Met97 is the residue to notice first on this face of the target: a long, flexible, greasy side chain on a helix, with the small Ala100 and Ala101 just along from it. Beside them lies a strand carrying Tyr63, His65, Arg68 and Val69, and a loop adds Ile116 and Lys117. At one edge the surface turns charged, with Arg145 and Glu147. A binder here has to satisfy a greasy patch and a charged rim together.

The target is elongation factor Ts from a candidate-phylum bacterium, a protein that helps recycle elongation factor Tu during protein synthesis.

Target sequence: MAIKEDIQKLRLLTGAGVMDCKRALEEAGGDFEKAEALVRERGIVIAEKKEGRKTGAGLLKTYMHNNRVGVLLEIRAETDFAVHSEQFQELSHNVAMQIAAMDPKNVDELMEEPYIKDASLTVRDLVKQTMGKVGENITVERFCRYEL

The binder is a 67-residue minibinder, and most of its contacts come from its second helix, with some help from the third. At the start, its Leu31 sat against the target's His65, Ala100 and Ala101, its Leu35 covered Arg68, Val69 and Glu147, and its Lys38 formed a salt bridge with Glu147.

Starting design: SRRRNRRLARRIRREIDRLIDRHPGDPELRLFRALFRKDIRRAGGANLERVLRRHEQFLRDYIARHQ

Predicted starting complex, target first:
Amino acid sequence: MAIKEDIQKLRLLTGAGVMDCKRALEEAGGDFEKAEALVRERGIVIAEKKEGRKTGAGLLKTYMHNNRVGVLLEIRAETDFAVHSEQFQELSHNVAMQIAAMDPKNVDELMEEPYIKDASLTVRDLVKQTMGKVGENITVERFCRYEL
Amino acid sequence: SRRRNRRLARRIRREIDRLIDRHPGDPELRLFRALFRKDIRRAGGANLERVLRRHEQFLRDYIARHQ
């Protein structure tokens, strides 16, 4: 049995679901670093299997910083079920904040940026990890950023 | 007065830098610093005090949200 404290810590570090963290800790024999690597690697593998699938659902996410910088982001998933998930909502918010902070020229540049909250990941890696958690393809379609 | 405004600008700059040291990956703080630098550079004398008070309020609001 995985220790509840380690499961909670792994969830905070990776953003993965409780059961995925629990399984990774059990498979790693309680080795926290091995469990973390397993969770991150599995999210990428799952995401790669989902790439190319049609993303017909989605939302428009806004982010406004002190009425000085505004972002409008179109981000999509395969179904409304994924769009309403906590993981998708959190991804959408964090990507909008990344755009506000980093002022990328386009989606391709955004996807290759180091993620400001965890520079060991690119934004593309963050999206793939979320795809692994929700089990659906996710696409960042377009955005605009205004600054006064 | 010019002296008061310079002291206030230095205080705000130091507080932003201190917050960034404590939260190095916070995108909101990066925006605060970038926008503060732009606003101070562009402010005329008559506008400088207003700009400084606005940024002081932004920082107080940030701190209150993260207490």

The structures and the verdicts on binding below are all computed, not measured. Whether any of these designs really binds is unknown. Each variant is compared with the best design so far.

## Variant 1: Pro27 to Gly

The first variant made a single swap near the start of the binder's second helix, Pro27 to Gly. It was a poorer predicted binder, so the starting design remained the best design so far. In that design, Pro27 rested against the target's Met97, Ile116 and Lys117. Glycine has no side chain to put there, but the variant's modelled pose was too uncertain to show what became of those contacts, and the result is best left unexplained.

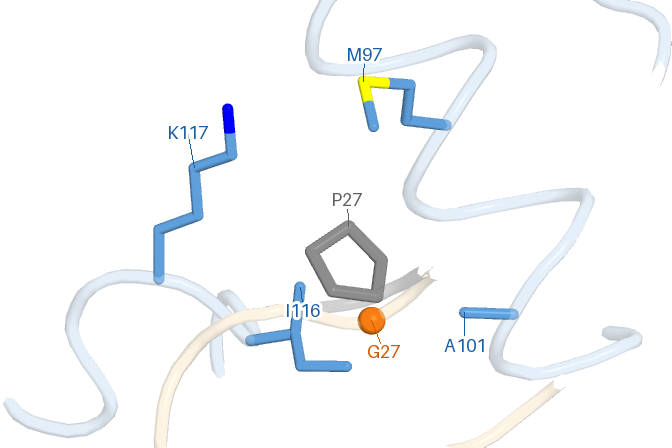
Close-up of Pro27 to Gly, with the variant laid onto the earlier design's pose, near the target's Met97, Ala101, Ile116 and Lys117; the old side chain is gray, the new one orange and the target's residues blue. Throughout, dashed lines are the polar contacts of just the one model drawn; some don't hold up in repeat predictions, and the text doesn't count them.

## Variant 2: His23 to Tyr, Arg30 to Tyr, Leu31 to Val

Three swaps came together here: His23 to Tyr in the loop before the second helix, and Arg30 to Tyr and Leu31 to Val within that helix. The trio came out ahead in the prediction and became the best design so far. Residue 23 had no steady contact with the target before or after. Arg30 had touched only the target's Ile116, while Tyr30 covered Ile116 and Lys117. Val31 kept His65 and Ala101, gained Met97 and gave up Ala100. The whole pose also shifted, so no single swap can take the credit. An aromatic ring lying over both a greasy and a long charged side chain is one plausible contributor.

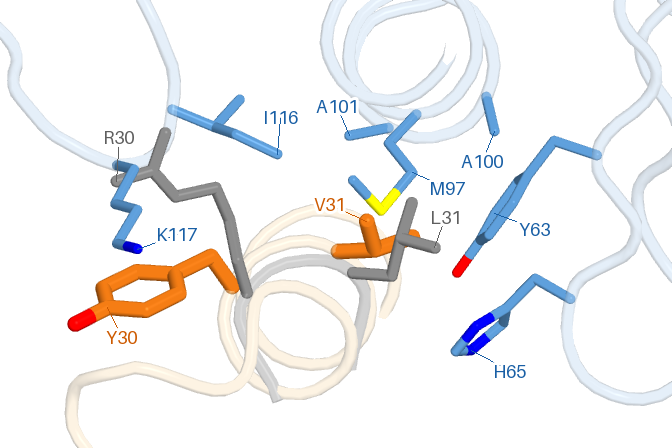
Close-up of Leu31 to Val and Arg30 to Tyr, with the old binder laid onto the new pose, near the target's His65, Met97, Ala101, Ile116 and Lys117.

## Variant 3: Arg54 to Asp

Arg54, on the binder's third helix, was changed to Asp. The swap was disfavored by the calculation, and the best design so far was kept. Arg54 had lain along the target's Arg68 even though both are positively charged. Aspartate has the opposite charge, which might look like an improvement on paper, yet it made no steady contact with the target. It is a much shorter side chain, and the lost reach probably mattered more than the better-matched charge.

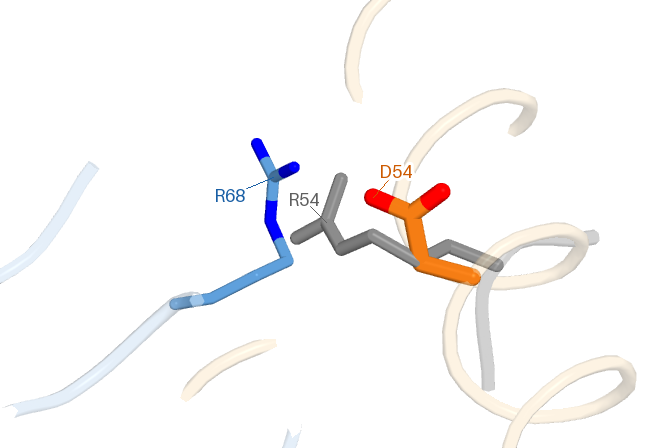
Close-up of Arg54 to Asp, with the target's Arg68.

## Variant 4: Tyr30 to Ile

The next swap, Tyr30 to Ile, replaced an aromatic side chain on the second helix with a smaller, purely greasy one. The variant came out behind in the prediction and was not carried forward. Ile30 still met the target's Ile116 but no longer Lys117. Nearby, the binder's Ala34 lost its contact with Ala101 and Leu35 lost Val69. The likely reason is that isoleucine lacks the size and the ring to cover both loop residues.

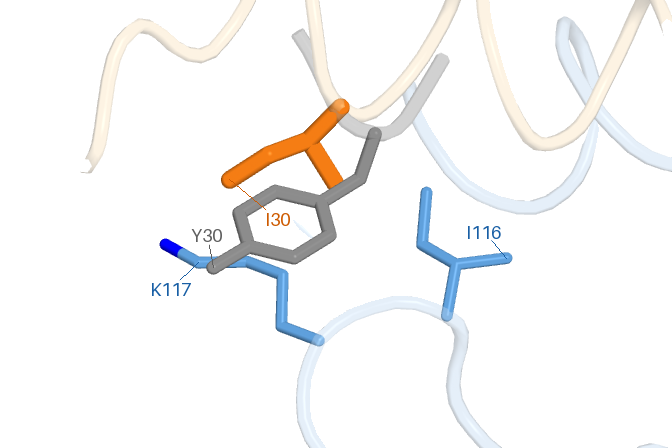
Close-up of Tyr30 to Ile, with the target's Ile116 and Lys117.

## Variant 5: Val31 to Leu

Val31, in the middle of the greasy patch, was swapped for Leu, the residue the starting design had there. By the score the two were about level, and the best design so far stayed as it was. Leu31 kept Val31's contacts with the target's His65, Met97 and Ala101 and added Tyr63, while the binder's Leu35 lost its contact with Val69. A gain in one place and a loss in another may have roughly cancelled.

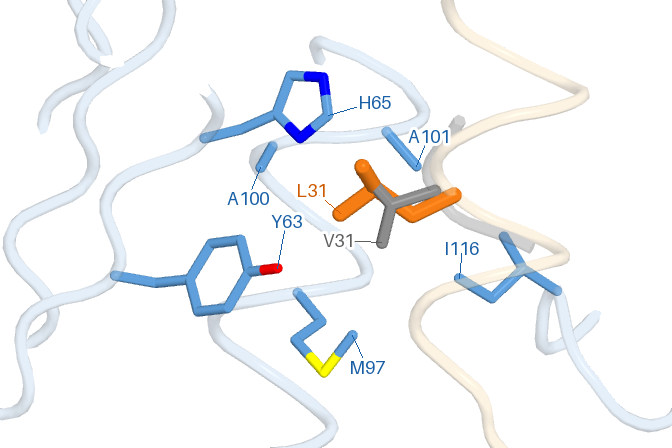
Close-up of Val31 to Leu, with the target's Tyr63, His65, Met97, Ala100, Ala101 and Ile116.

## Variant 6: Phe58 to Tyr

On the third helix, Phe58 to Tyr added one hydroxyl group to an aromatic ring. The variant was a better predicted binder and became the best design so far. Both side chains sat against the target's His65 and Asn66, and the list of contacts did not change. Since those neighbors are polar, a ring with a polar group may simply suit them better than a wholly greasy one, although no new hydrogen bond appeared in the model.

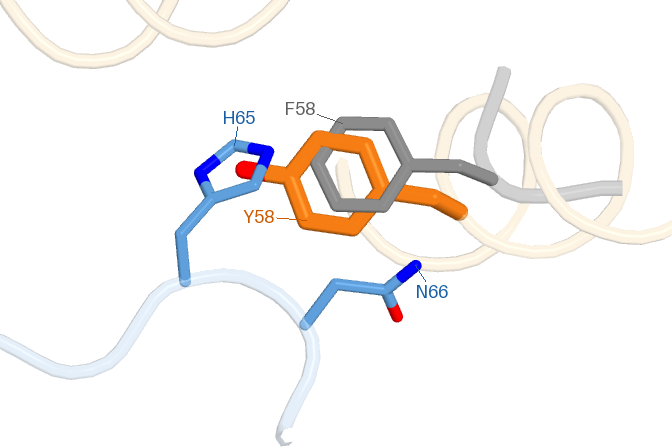
Close-up of Phe58 to Tyr, with the target's His65 and Asn66.

## Variant 7: Val31 to Gln

This variant put a polar side chain in the greasy patch, Val31 to Gln. It was far inferior by the score, and the best design so far was unchanged. Val31 had been resting on the target's His65, Met97 and Ala101. The model could not place the variant reliably, so its new contacts can't be read. Still, burying a polar amide against Met97 and Ala101 is a likely cost.

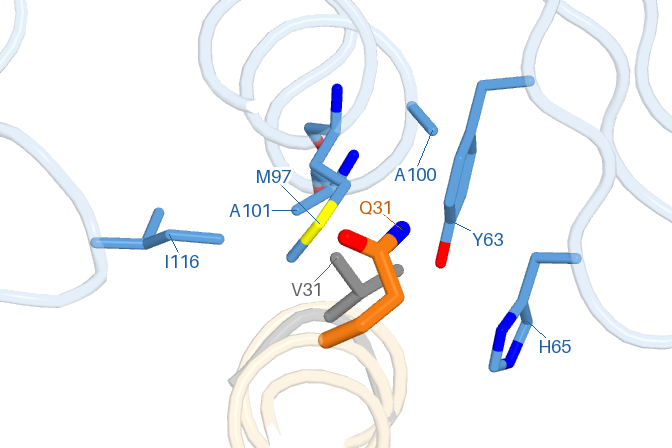
Close-up of Val31 to Gln, with the target's Tyr63, His65, Met97, Ala100, Ala101 and Ile116.

## Variant 8: Arg54 to Asp, with Tyr58 in place

Arg54 to Asp was tried once more, now on a design carrying Tyr58. It was again computed to be unfavorable, and Arg54 was retained. As before, the arginine's contact with the target's Arg68 disappeared and Asp54 found nothing steady in its place. This time two other contacts went as well: the hydrogen bond from the backbone of the binder's Gly25 to Lys117, and Leu35's contact with Val69. The short reach of aspartate remains the simplest explanation.

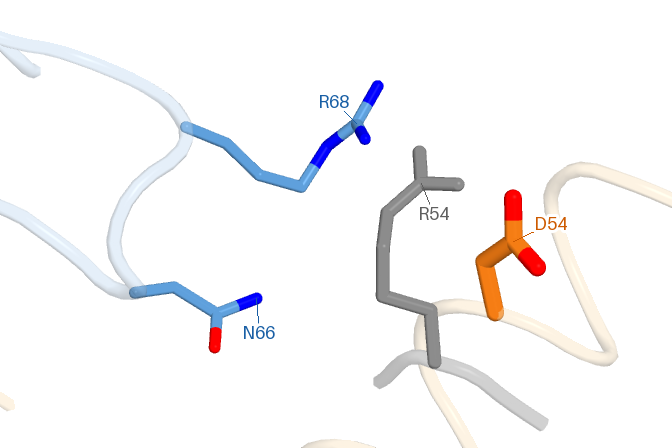
Close-up of Arg54 to Asp, with the target's Asn66 and Arg68.

## Variant 9: Pro27 to Gly, in the newer design

Pro27 to Gly also returned, this time alongside Tyr23, Tyr30, Val31 and Tyr58. It was a far better predicted binder and became the best design so far. The contacts do not explain this. Pro27 had sat firmly against the target's Met97 and Lys117, whereas Gly27 only brushed Met97, Ile116 and Lys117. The same swap had lowered the prediction in the starting design, so its effect evidently depends on the residues around it.

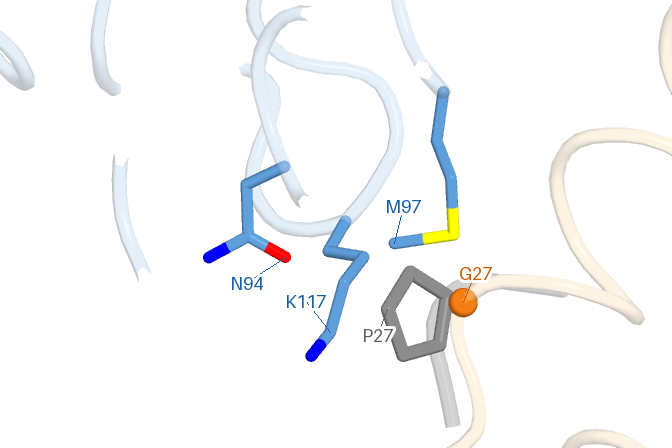
Close-up of Pro27 to Gly, with the target's Asn94, Met97 and Lys117.

## Variant 10: Tyr30 to Met

Tyr30 was next swapped for Met, which is long and flexible but not aromatic. The variant was inferior by the score, and Tyr30 stayed. Met30 held on to the target's Ile116 and lost Lys117, just as Ile30 had. The ring of tyrosine seems to be what lets this position serve both residues.

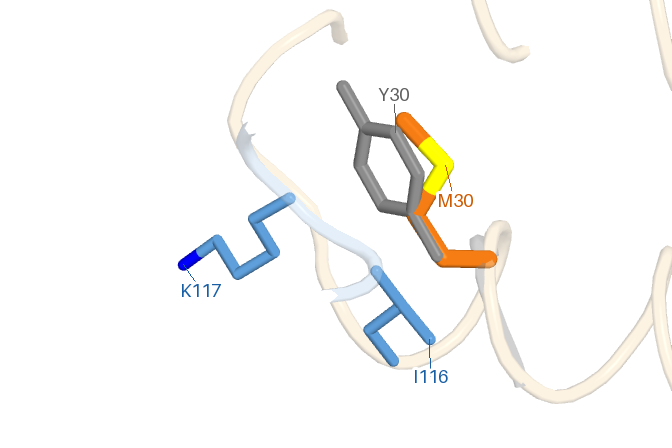
Close-up of Tyr30 to Met, with the target's Ile116 and Lys117.

## Variant 11: Val31 to Tyr, Leu35 to Thr, Arg54 to Glu

This variant combined Val31 to Tyr and Leu35 to Thr on the second helix with Arg54 to Glu on the third. Together they were strongly disfavored by the calculation, and none was kept. Tyr31 touched everything Val31 had, namely the target's Tyr63, His65, Met97 and Ala101, and added Ala100. Thr35 gave up His65 and Val69 for Ala101, and Glu54 lost Arg68. The pose shifted and Gly25's backbone hydrogen bond to Lys117 was gone. The blame can't be divided among the three, though a smaller, more polar residue at 35 and a shorter one at 54 both cost contacts.

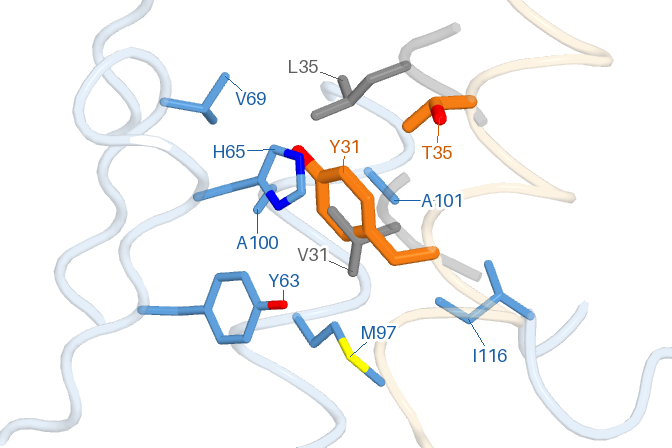
Close-up of Val31 to Tyr and Leu35 to Thr, with the target's Tyr63, His65, Val69, Met97, Ala100, Ala101 and Ile116.

## Variant 12: Val31 to Leu, with Gly27 in place

Val31 to Leu was tested again, now with Tyr58 and Gly27 present. It came out far behind in the prediction, and Val31 was kept. Leu31 kept all of valine's contacts and added the target's Ala100, so the contact list gives no reason for the drop. Perhaps the larger side chain fits less comfortably in this version of the interface, but the model does not show that directly.

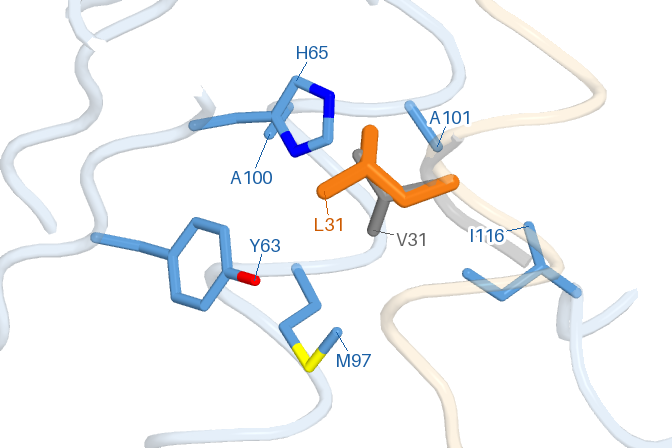
Close-up of Val31 to Leu, with the target's Tyr63, His65, Met97, Ala100, Ala101 and Ile116.

## Variant 13: Val31 to Pro

Val31 to Pro placed a proline inside the second helix. It was a much poorer predicted binder, and the best design so far did not change. Pro31 still met the target's Tyr63, Met97 and Ala101 but lost His65, and Gly25's backbone hydrogen bond to Lys117 vanished too. Proline cannot supply the usual backbone hydrogen bond within a helix, so a disturbed helix is a likely cause.

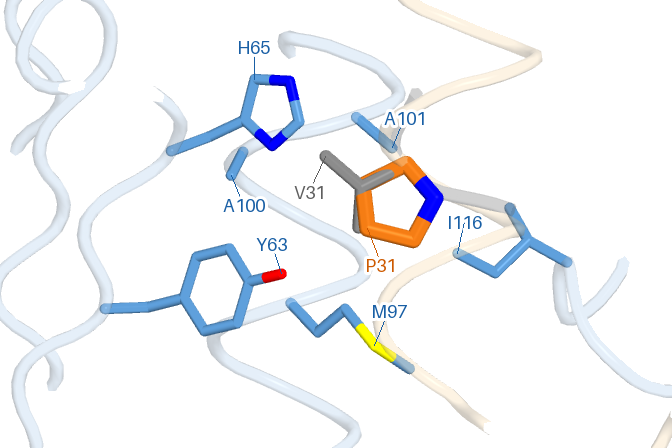
Close-up of Val31 to Pro, with the target's Tyr63, His65, Met97, Ala100, Ala101 and Ile116.

## Variant 14: Leu48 to Met

Leu48 to Met exchanged one greasy side chain for another on the third helix. The prediction barely distinguished the two, and Leu48 stayed. Neither residue had a steady contact with the target, which fits the lack of any clear effect.

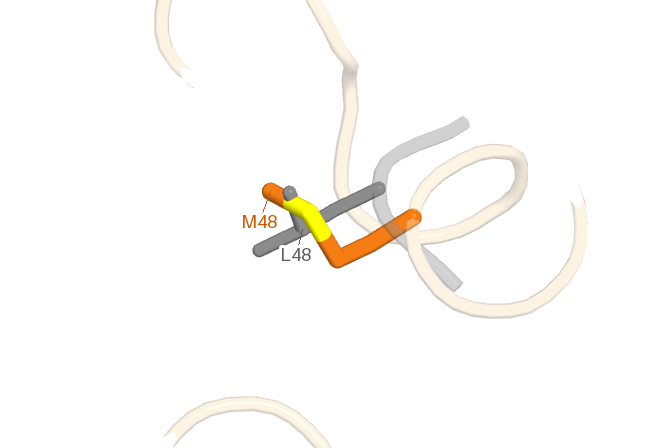
Close-up of Leu48 to Met, with no target residue close enough to be drawn.

## Variant 15: Gly25 to Gln, Glu28 to His, Tyr30 to Asp

Three swaps were made around the start of the second helix: Gly25 to Gln, Glu28 to His and Tyr30 to Asp. The combination was a poorer predicted binder and was dropped. It did make new polar contacts. His28 formed a hydrogen bond with the target's Tyr63, and Asp30 formed a salt bridge with Lys117 while still touching Ile116. Against that, Gly25's backbone hydrogen bond to Lys117 was replaced by one from Pro24, and Tyr58 lost His65. The new polar pairings evidently did not make up for the rest, but which swap did the harm is unknown.

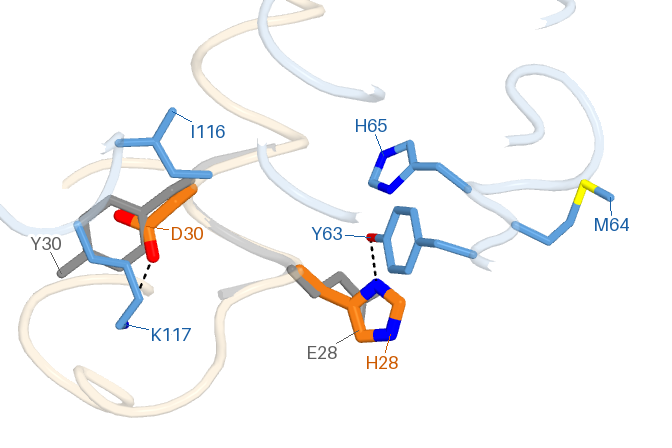
Close-up of Glu28 to His and Tyr30 to Asp, with the target's Tyr63, Met64, His65, Ile116 and Lys117.

## Variant 16: Leu35 to Ile

Leu35 to Ile changed only the shape of a greasy side chain on the second helix. The two residues were about equal by the score, and Leu35 was retained. Both rested on the target's His65 and Val69, and with Ile35 the binder's Phe32 also reached His65. Similar size and greasiness probably account for the similar result.

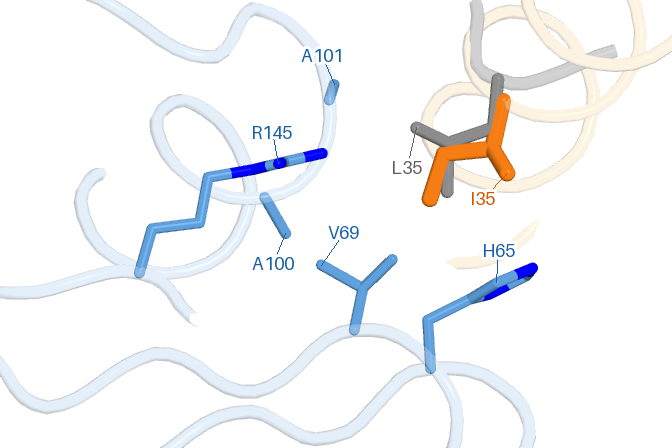
Close-up of Leu35 to Ile, with the target's His65, Val69, Ala100, Ala101 and Arg145.

## Variant 17: Val31 to Ile

Val31 to Ile added a single carbon to the side chain. Even this was computed to be unfavorable, and valine kept its place. Ile31 preserved every contact valine had made and added the target's Ala100, much as Leu31 had. Again the contacts don't account for the loss, though a limit on size at this position would fit.

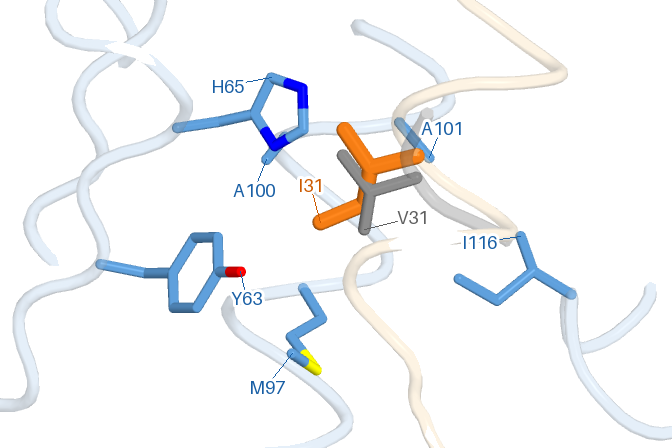
Close-up of Val31 to Ile, with the target's Tyr63, His65, Met97, Ala100, Ala101 and Ile116.

## Variant 18: Glu28 to Asp, Lys38 to Glu, Asp39 to Leu

The last variant changed three charged residues on the second helix: Glu28 to Asp, Lys38 to Glu and Asp39 to Leu. It came out behind in the prediction, so the best design so far stood. Asp28 gained a hydrogen bond to the target's Tyr63, and Leu39 removed a negative charge that had been close to Glu147. Lys38, however, had formed a salt bridge with Glu147, and Glu38 made no steady contact. Losing that attraction is a reasonable suspect, but the swaps were not tested separately.

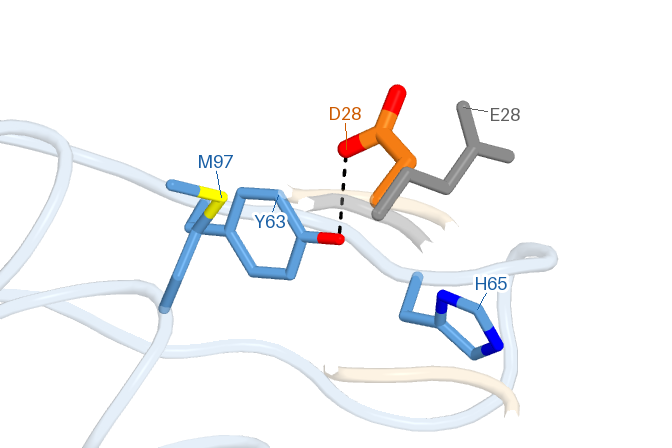
Close-up of Glu28 to Asp, with the target's Tyr63, His65 and Met97.

## The best design overall

The best design overall was the ninth variant, which carries His23 to Tyr, Pro27 to Gly, Arg30 to Tyr, Leu31 to Val and Phe58 to Tyr. It is a far better predicted binder than the starting design, and its modelled interface is confident.

Best design: SRRRNRRLARRIRREIDRLIDRYPGDGELYVFRALFRKDIRRAGGANLERVLRRHEQYLRDYIARHQ

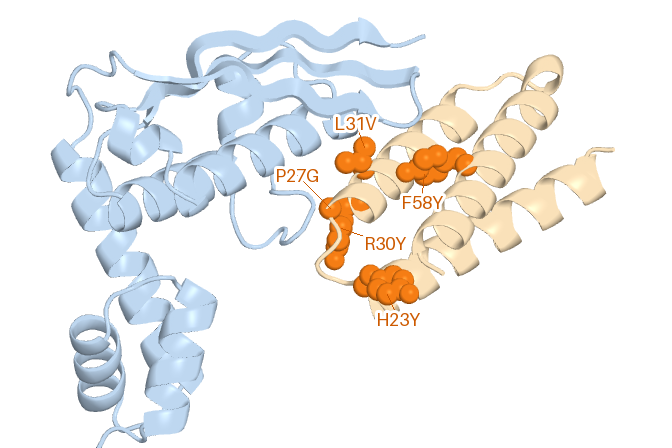
The whole final complex, with the target in pale blue, the binder in pale orange and the side chains that differ from the start as orange spheres.

## What this target wants from a binder

The predictions favor a second helix that carries most of the interface. At position 31, facing the target's Tyr63, His65, Met97 and Ala101, they favor a compact greasy residue. Valine did best once Gly27 was in place. Glutamine and proline fell far behind, and leucine and isoleucine lost ground despite touching more of the target, so more contacts did not mean a better prediction. Position 35 favors a greasy side chain against His65 and Val69, with leucine and isoleucine about equal.

Position 30 favors tyrosine, which covers both Ile116 and Lys117; isoleucine and methionine each lost the lysine. Position 58 favors tyrosine over phenylalanine beside His65 and Asn66. Position 54 favors a long arginine lying along Arg68, and a short acidic residue is best avoided there despite its attractive charge. Lysine at 38 suits Glu147, though the evidence against reversing its charge comes only from a combined variant.

Glycine at 27 is favored only in the company of the later swaps, a reminder to retest an edit when its surroundings change. Gly25's backbone hydrogen bond to Lys117 also looks worth protecting: it was missing from several of the weaker variants, although other things had changed in each of them.